The target, a DUF3828 domain-containing protein from Hyphomicrobiales: MNWIGPVIGGALFVAGLLTSAGPGLAAGSDDGFATFWTQFKAAVGKSDQKAVSDMIKYPVLYQDLRRAAEFPVIWKGAFRPAHRACLAKQKPVKDTSPKGVVTYSAFCDSIIYSFAKDESGWKLTDFGVDD

The starting antibody Fv: VH: QVQLVQSGAELKKPGASVKLSCKASGYTFTDNYMSWVKQATGQGLEWIGEIFPETGIAYYNEKFKGRATLTADKSTSTAYMELRSLRSEDSAVYFCARTLSTSGADIWGTGTTVTVSS VL: DIQMTQSPSSLSASVGDRVTITCKASDHVRKFVAWYQQKPGQAPRLLISGASKLETGVPSRFSGSGTGKDYTLTISSLQPEDFATYYCQQYLEPPLTFGGGTKVEIK

Predicted structure:
């Protein structure tokens, strides 16, 4: 069955590629997600369950509302070998809500993995189901 | 049948410790939280904490943190609650209860009476 | 921590009466509310989970409702075996706090 990708989000505008000494906001295209995604994929690829769990914002909805102690349930269901192989190849799609909230989404085997940033950094915040 | 069998009554002096047990049968012990609940005579229910046996991760009521320790032995399907530095106000019935994130505490033990007296 | 304020603390009623018990949460608990019945010398018994789901073996005269912060247990026609103490509990997030209890007594 064809991979159903997330909504293709807005383009990143890189203003001032030839910049003088500007503020840190000159890297507005670097919201830190690429670094997080590399770390997340590495943890998943190594089956580093502790590292993957530390990248989830709890409580998280997966079939039910899950606390961190229940991570083995999430791992067994949402990080099966096929999911892990698929995630290694995914390029998450950026989306910005009407209220300005940025999320990234990856799709693997009927699961939508949603990522958002909070005060502690990027986290996996939701598991959606695409029936 | 799903059962939680609790250890027998305890008589303790102030300053001692007690370790209560709760043996589970009839379900997969590692799939569910085990909660511990205090009820002093004539009083309401007070949540002490819960443990997820698969991971050994526990959550505590702050009132008991530092004195209570929850553990689980997966090989015997037995949960434990240790309460240290006992005081007379720790005299109560202590229940274990299987707790599901979907339904709360659906199966309860019969309780263990702890009496702390000088 | 989410507090559960249960009222009334006690009530007197006759067989056949409609009984209503309320719990107010200090924050939204998203229907992760359970109701328990406890008789003297016994462990609590789960009656209602998910604010409104009747547990297996519980008589249909028991019902639960509510959303957000406000939750209600109703006994539509009180029976002699229903004289007991009732507790609500939120189980959304630790500490999984109980209400103070409601003792239902024979009038």
């Amino acid at each position: 069955m064809n991979w159903i990708g997330p909504v293709i989000g807005g383009a990143l505008f890189v203003a001032g590629l030839l910049t003088s000494a500007g503020p840190g906001l000159a890297a507005g295209s670097d919201d830190g997600f690429a670094t997080f995604w590399t770390q997340f994929k590495a943890a998943v690829g190594k089956s580093d369950q502790k590292a993957v769990s530390d990248m989830i914002k709890y409580p998280v909805l997966y079939q039910d509302l899950r606390r961190a102690a229940e991570f083995p349930v999430i791992w067994k269901g949402a990080f099966r070998p096929a999911h892990r192989a698929c995630l290694a190849k995914q390029k998450p799609v950026k989306d910005t809500s009407p209220k300005g909230v940025v999320t990234y989404s990856a799709f693997c085997d009927s699961i939508i993995y949603s990522f958002a940033k909070d005060e502690s950094g990027w986290k996996l915040t939701d598991f959606g189901v695409d029936d | 049948q799903v059962q939680l069998v609790q250890s027998g009554a305890e008589l303790k002096k102030p300053g001692a410790s007690v370790k209560l047990s709760c043996k589970a049968s009839g379900y997969t012990f590692t799939d569910n939280y085990m909660s511990w609940v205090k009820q002093a005579t004539g009083q309401g229910l007070e949540w002490i904490g819960e443990i997820f046996p698969e991971t050994g991760i526990a959550y505590y009521n702050e009132k008991f943190k530092g004195r209570a320790t929850l553990t689980a032995d997966k090989s015997t399907s037995t949960a434990y609650m240790e309460l240290r530095s006992l005081r007379s106000e720790d005299s109560a019935v202590y229940f274990c209860a299987r707790t599901l994130s979907t339904s709360g505490a659906d199966i309860w033990g019969t309780g263990t009476t702890v009496t702390v007296s000088s | 921590d989410i507090q559960m304020t249960q009222s009334p603390s006690s009530l007197s009623a006759s067989v056949g009466d409609r009984v209503t018990i309320t719990c107010k949460a200090s924050d939204h608990v998203r229907k992760f509310v359970a109701w328990y019945q406890q008789k003297p010398g016994q462990a609590p018994r789960l009656l209602i989970s998910g604010a409104s789901k009747l547990e297996t073996g519980v008589p249909s005269r028991f019902s639960g409702s509510g959303t957000g912060k406000d939750y209600t247990l109703t006994i539509s026609s009180l029976q002699p075996e229903d004289f007991a103490t009732y507790y609500c509990q939120q189980y959304l997030e630790p500490p999984l706090t109980f209400g103070g209890g409601t003792k239902v007594e024979i009038k």

The site centered on a target loop running from Asp64 to Glu70, followed by helical Pro72, Val73 and Lys76. Antibody residues are labelled HC (heavy chain) or LC (light chain) and numbered sequentially along each chain; unlabelled residues belong to the target. All structures and outcomes here came from computation, and none was measured. Each variant was compared with the parent sequence, the best design up to that point.

## Variant 1: LC 31

Arginine was put in place of LC Lys31, a CDR-L1 residue with no stable target contact. Predicted binding was essentially unchanged, and the lysine stayed. The arginine also failed to engage the target.

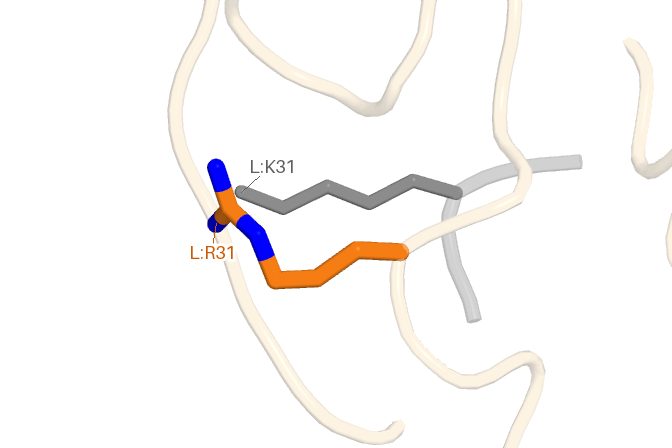
Arginine (orange) in place of LC Lys31 (gray), with no target residue (blue in other close-ups) near enough to draw. In every panel, a dashed line is a polar contact in that particular model; only those that persist from model to model count as bonds in the text.

## Variant 2: HC 50 and 54

In CDR-H2, lysine went in place of HC Glu50, which formed a salt bridge with Arg67, and arginine in place of HC Glu54, which lay against Pro72. Predicted binding was weaker. No reliable complex emerged, but a positive charge facing Arg67 plausibly turned attraction into repulsion. Either reversal could have contributed.

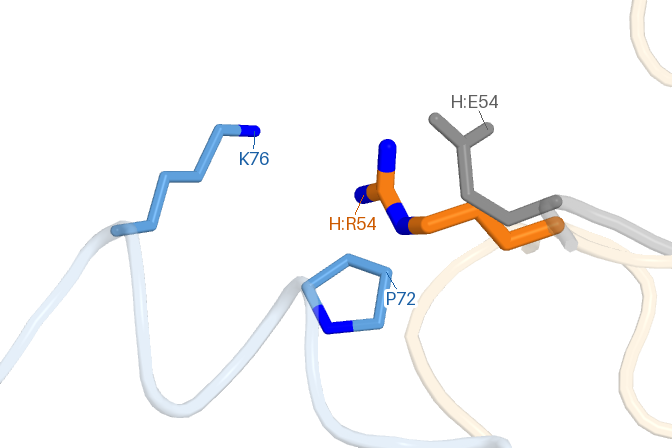
Arginine in place of HC Glu54, with Pro72 and Lys76.

## Variant 3: HC 52, 54 and 101

This variant had leucine in place of HC Phe52, which covered Ala69 and Glu70; lysine in place of HC Glu54, beside Pro72; and phenylalanine in place of HC Ser101, which grazed Asp64, Leu65, Arg66 and Glu70 from CDR-H3. It was inferior by the score. Its placement was uncertain, so lost aromatic packing and crowding at HC 101 are only possibilities.

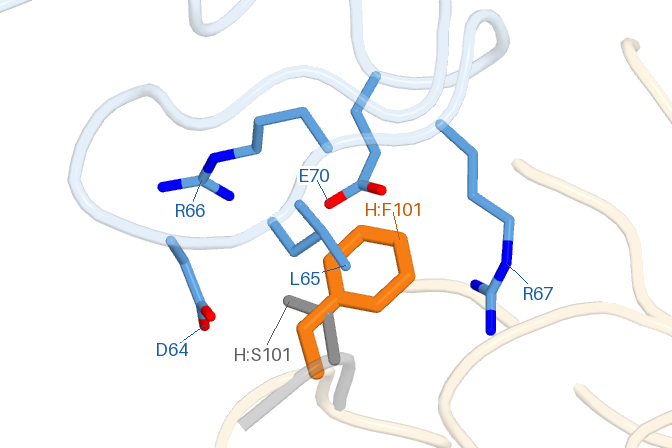
Phenylalanine in place of HC Ser101, overlaid on the parent pose with Asp64, Leu65, Arg66, Arg67 and Glu70.

## Variant 4: LC 94

Valine was tried in place of LC Pro94, which rested against Arg67 from CDR-L3. The score hardly moved, and the proline was retained. Valine made the same contact, suggesting that either small nonpolar side chain could serve.

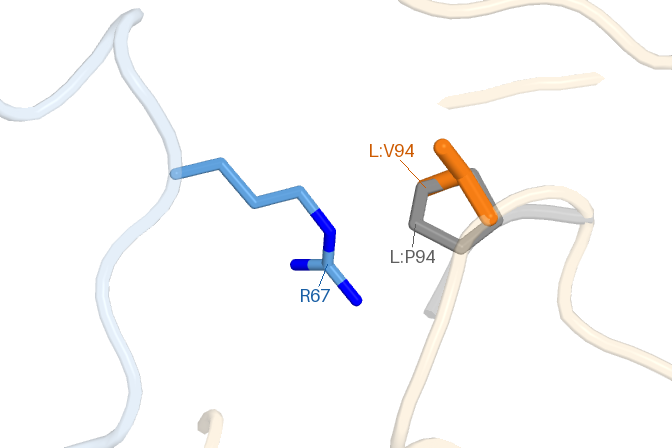
Valine in place of LC Pro94 beside Arg67, with the parent overlaid on the new pose.

## Variant 5: HC 57 and LC 93

Methionine stood in place of HC Ile57, which contacted Ala69, and tyrosine in place of LC Glu93, which brushed Arg67. The pair was predicted to diminish binding. The model gave no dependable contacts to explain this, though removing an acid near Arg67 may have mattered.

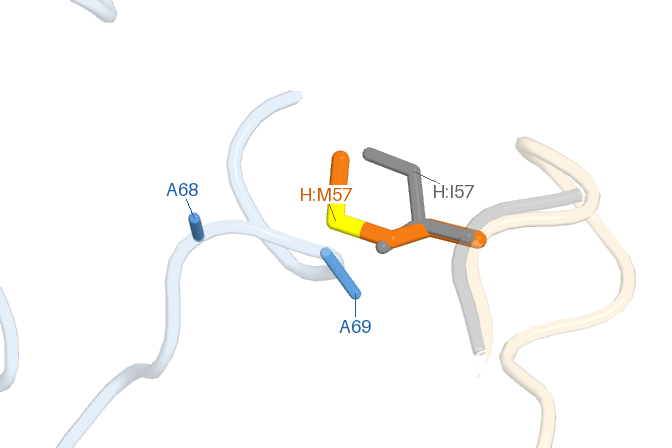
Methionine in place of HC Ile57, with Ala68 and Ala69.

## Variant 6: HC 103 and LC 31

Proline in place of HC Ser103, in CDR-H3, was combined with arginine in place of LC Lys31. Neither original residue consistently touched the target. Predicted binding was stronger, and this became the parent sequence.

The new residues made no lasting contact either, but neighboring HC Thr102 gained hydrogen bonds to Asp64 and the Leu65 backbone. Because the arginine alone had been neutral, the proline is the likelier cause. Its ring restricts the backbone and may have held CDR-H3 in a suitable shape.

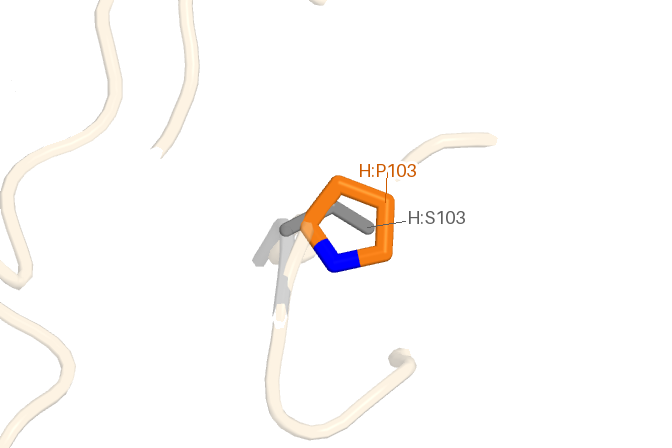
Proline in place of HC Ser103, with the parent overlaid on the new pose and no target residue close enough to draw.

## Variant 7: HC 52 and LC 96

Alanine went in place of HC Phe52, now against Ala69, Glu70 and Val73, and isoleucine in place of LC Leu96, at the edge of Arg67. The result was far inferior by the score. No trustworthy pose was found; losing the broad aromatic surface seems the likelier cause, although it was not tested alone.

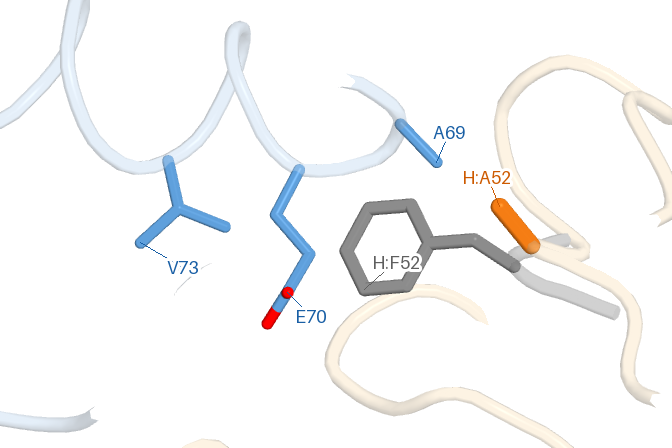
Alanine in place of HC Phe52, overlaid on the parent pose with Ala69, Glu70 and Val73.

## Variant 8: HC 55 and LC 94

Phenylalanine was introduced in place of HC Thr55, which hydrogen-bonded to the Ala69 backbone and touched Pro72, with glutamine in place of LC Pro94, against Arg67. Predicted binding was much weaker, and the geometry was unresolved. Phenylalanine lacks threonine's hydroxyl and may have been too large so near the target backbone.

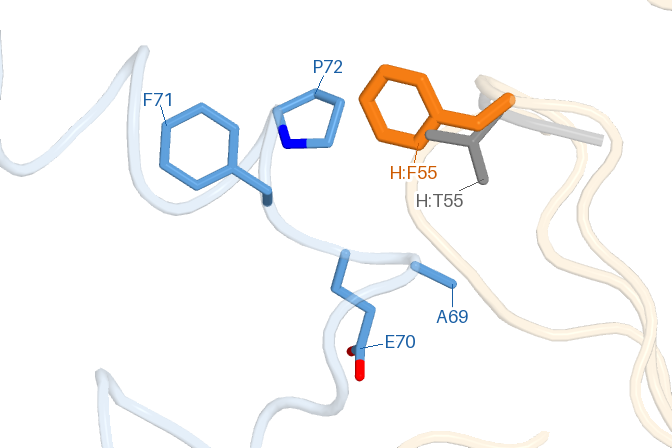
Phenylalanine in place of HC Thr55, overlaid on the parent pose with Ala69, Glu70, Phe71 and Pro72.

## Variant 9: LC 91 and 96

CDR-L3 received aspartate in place of LC Tyr91 and tyrosine in place of LC Leu96. In the parent sequence, both positions only skimmed Arg67. These substitutions were predicted to diminish binding sharply. Without a credible complex the cause is unclear, but adding an acid near Arg67 did not guarantee a gain.

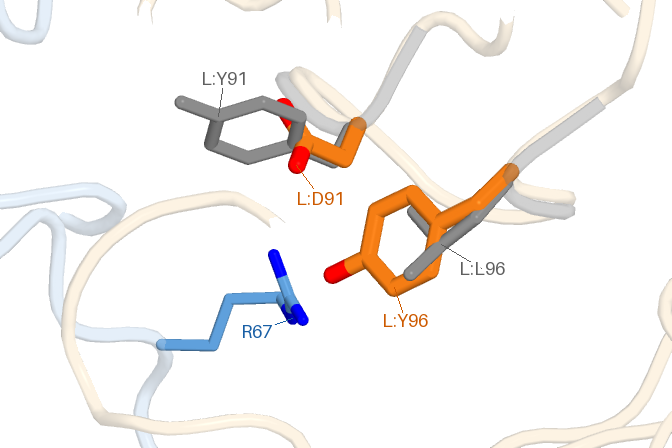
Tyrosine in place of LC Leu96 and aspartate in place of LC Tyr91, overlaid on the parent pose with Arg67.

## Variant 10: HC 31, 50 and 55

Leucine went in place of HC Asp31, which grazed Val73; arginine in place of HC Glu50, the salt-bridge partner of Arg67; and glutamate in place of HC Thr55, which met Pro72 and the Ala69 backbone. By the score, this was greatly inferior. It could not be placed reliably. As in variant 2, repulsion from Arg67 is a reasonable suspect, here alongside loss of the threonine hydroxyl.

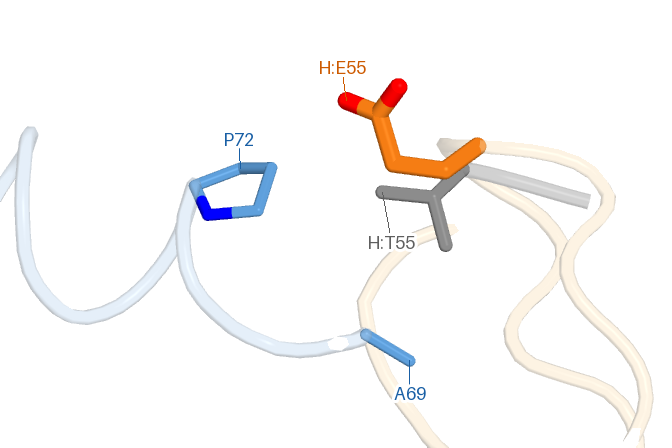
Glutamate in place of HC Thr55, overlaid on the parent pose with Ala69 and Pro72.

## Variant 11: HC 34

Aspartate was put in place of HC Met34, a CDR-H1 residue without persistent target contact. Predicted binding stayed about level, and the substitution was not kept. The aspartate did not engage the target, while HC Tyr33 gained packing against Arg67 and HC Thr102 lost its bond to the Leu65 backbone. These shifts may have offset each other.

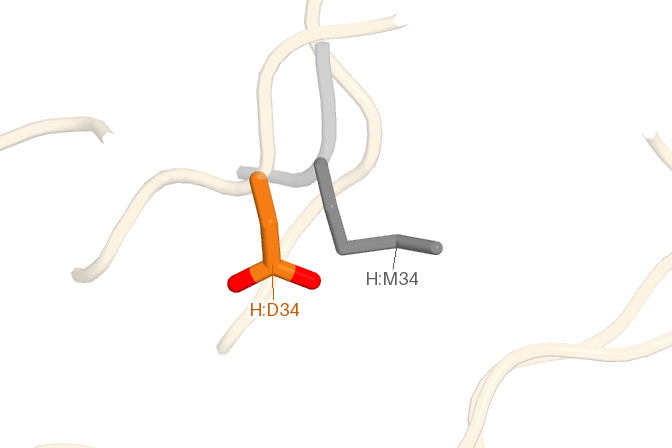
Aspartate in place of HC Met34, with no target residue near enough to show.

## Variant 12: HC 33, 59 and 102

This variant carried asparagine in place of HC Tyr33, serine in place of HC Tyr59 and arginine in place of HC Thr102. Besides packing against the loop, the originals hydrogen-bonded respectively to Glu70, to the Ala69 backbone, and to Asp64 and the Leu65 backbone. Predicted binding was far weaker. No convincing pose remained, probably because contacts all along the loop were disturbed together.

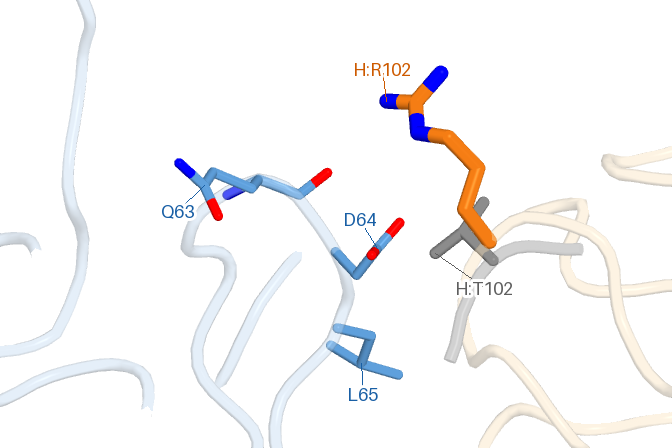
Arginine in place of HC Thr102, overlaid on the parent pose with Gln63, Asp64 and Leu65.

## Variant 13: HC 31, LC 32 and LC 91

Glycine went in place of HC Asp31, which brushed Val73; arginine in place of LC Phe32, which lay against Leu65; and glycine in place of LC Tyr91, which skimmed Arg67. The combination was predicted to boost binding and became the parent sequence.

LC Arg32 kept the Leu65 contact and added a salt bridge to Asp64. HC Gly31 had no stable contact, and LC Gly91 still only grazed Arg67. Elsewhere, HC Glu54 gained a salt bridge with Lys76, the HC Thr102 backbone bonded to Asp64, and HC Ser101 traded its Leu65 and Glu70 contacts for a hydrogen bond to Arg66. The interface appeared to have resettled, and no single substitution could be credited.

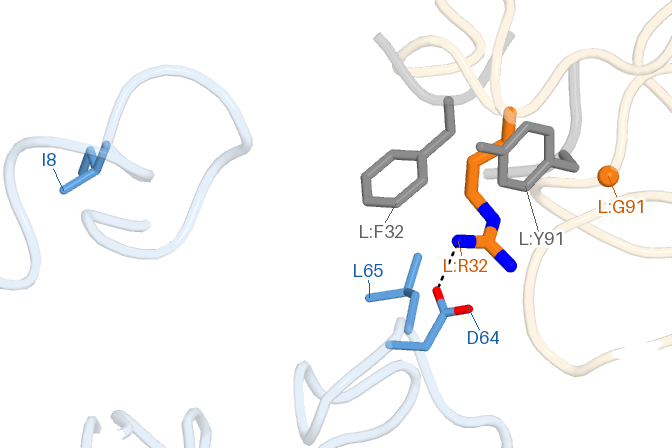
Arginine in place of LC Phe32 and glycine in place of LC Tyr91, with Ile8, Asp64 and Leu65.

## Variant 14: HC 59 and LC 32

Phenylalanine stood in place of HC Tyr59, which contacted Arg67 and Ala69 and bonded to the latter's backbone. Lysine stood in place of LC Arg32, the partner of Asp64 and Leu65. Although both changes were conservative, the variant was far inferior by the score. Its contacts could not be established, but the missing tyrosine hydroxyl offers one explanation.

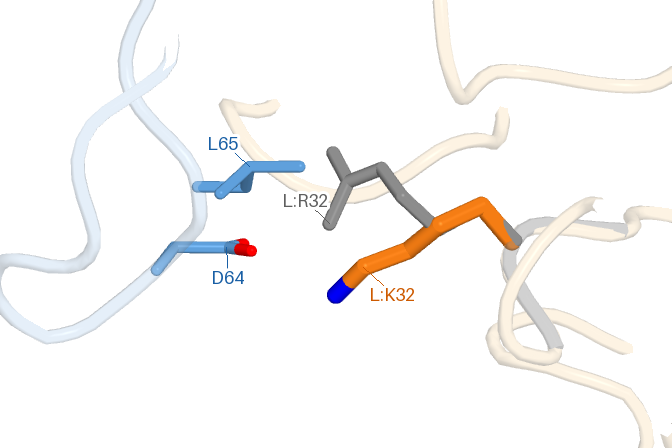
Lysine in place of LC Arg32, overlaid on the parent pose with Asp64 and Leu65.

## Variant 15: HC 55 and LC 30

Isoleucine was tried in place of HC Thr55, still engaging Pro72 and the Ala69 backbone, with phenylalanine in place of LC Arg30, which lightly touched Leu65. Predicted binding was much weaker, with no well-defined complex. Isoleucine keeps threonine's branching but not its hydroxyl. Every replacement of HC Thr55 shared that loss, though each came with other substitutions.

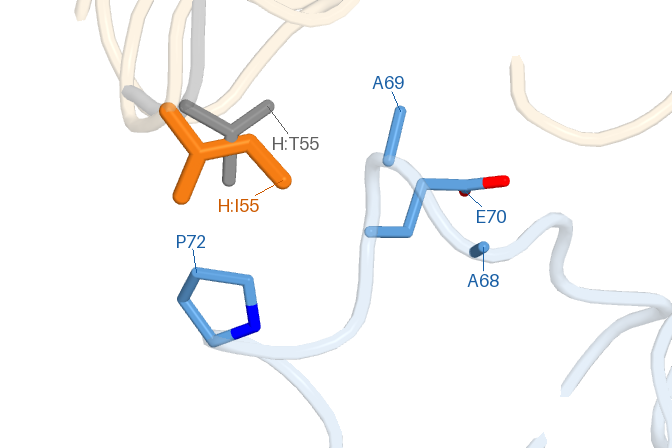
Isoleucine in place of HC Thr55, overlaid on the parent pose with Ala68, Ala69, Glu70 and Pro72.

## Variant 16: HC 59, HC 101 and LC 32

Tryptophan went in place of HC Tyr59, against Arg67 and Ala69; tyrosine in place of HC Ser101, which touched Asp64 and bonded to Arg66; and isoleucine in place of LC Arg32, against Asp64 and Leu65. Together they were predicted to diminish binding greatly. The pose was doubtful, but the larger HC rings may have crowded the loop.

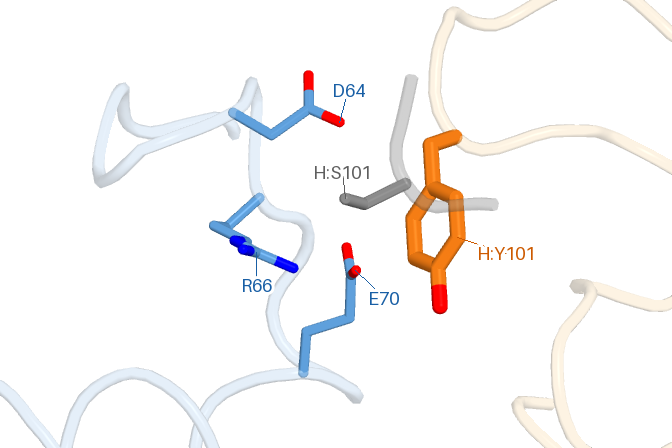
Tyrosine in place of HC Ser101, with Asp64, Arg66 and Glu70.

## Variant 17: LC 32

Phenylalanine returned in place of LC Arg32, which bridged to Asp64 and leaned on Leu65. Predicted binding was stronger, and the substitution was kept.

The ring contacted Leu65, and the salt bridge was gone, as was the bond from HC Ser101 to Arg66. However, the backbones of LC Gly91 and LC Leu92 now hydrogen-bonded to Arg67, and HC Tyr59 bonded to the Ala68 backbone. Nonpolar packing on Leu65 may have seated the loop better than the charge pair did. In hindsight, variant 13 probably owed its gain to one or both glycines.

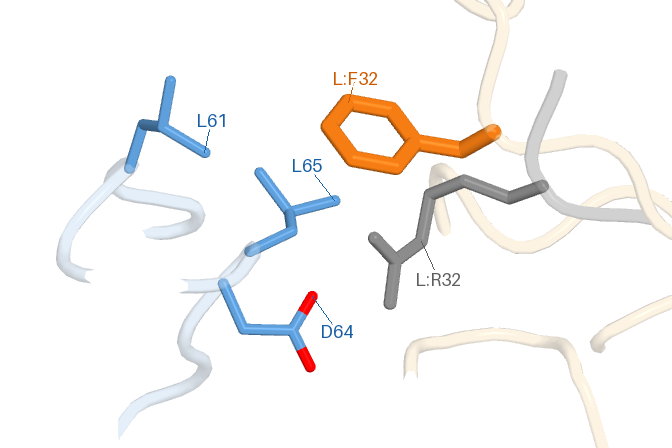
Phenylalanine in place of LC Arg32, with Leu61, Asp64 and Leu65.

## What the predictions favor

Variant 17 was the best design overall: VH: QVQLVQSGAELKKPGASVKLSCKASGYTFTGNYMSWVKQATGQGLEWIGEIFPETGIAYYNEKFKGRATLTADKSTSTAYMELRSLRSEDSAVYFCARTLSTPGADIWGTGTTVTVSS VL: DIQMTQSPSSLSASVGDRVTITCKASDHVRRFVAWYQQKPGQAPRLLISGASKLETGVPSRFSGSGTGKDYTLTISSLQPEDFATYYCQQGLEPPLTFGGGTKVEIK

It differed from the start by HC Gly31, HC Pro103, LC Arg31 and LC Gly91. Its predicted binding was far stronger, and its modelled interface was moderately confident.

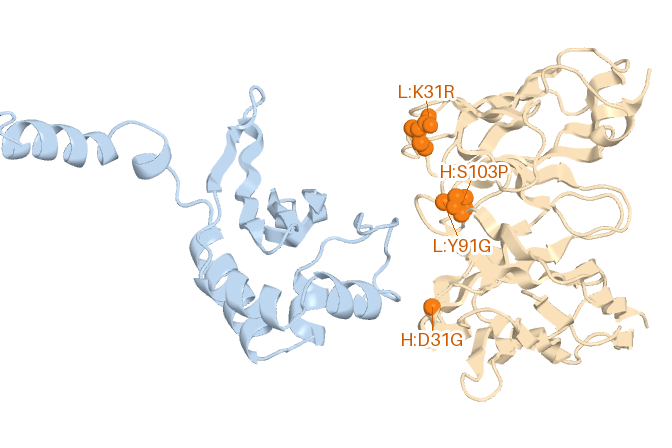
The final complex, with the target pale blue, the antibody pale orange and side chains that differ from the start as orange spheres.

The predictions favor a binder that surrounds Arg67, with an acid at HC 50, a small nonpolar residue at LC 94, and backbone hydrogen bonds from LC 91 and 92. Along Ala68 to Val73, they favor aromatic HC Tyr33, HC Phe52 and HC Tyr59, nonpolar HC Ile57, and the hydroxyls of HC Thr55 and both tyrosines. At the edges, HC Glu54 pairs with Lys76 and HC Thr102 meets Asp64, apparently helped by proline at HC 103. Against Leu65, phenylalanine is preferred to arginine at LC 32.

They argue against positive charges at HC 50 and 54, bulky rings at HC 101, a smaller residue at HC 52, and losing the hydroxyls at HC 33, 55 or 59. Those warnings all rest on combined substitutions, so each is tentative. Overall, the predictions favor keeping the contact side chains and adjusting the loops around them.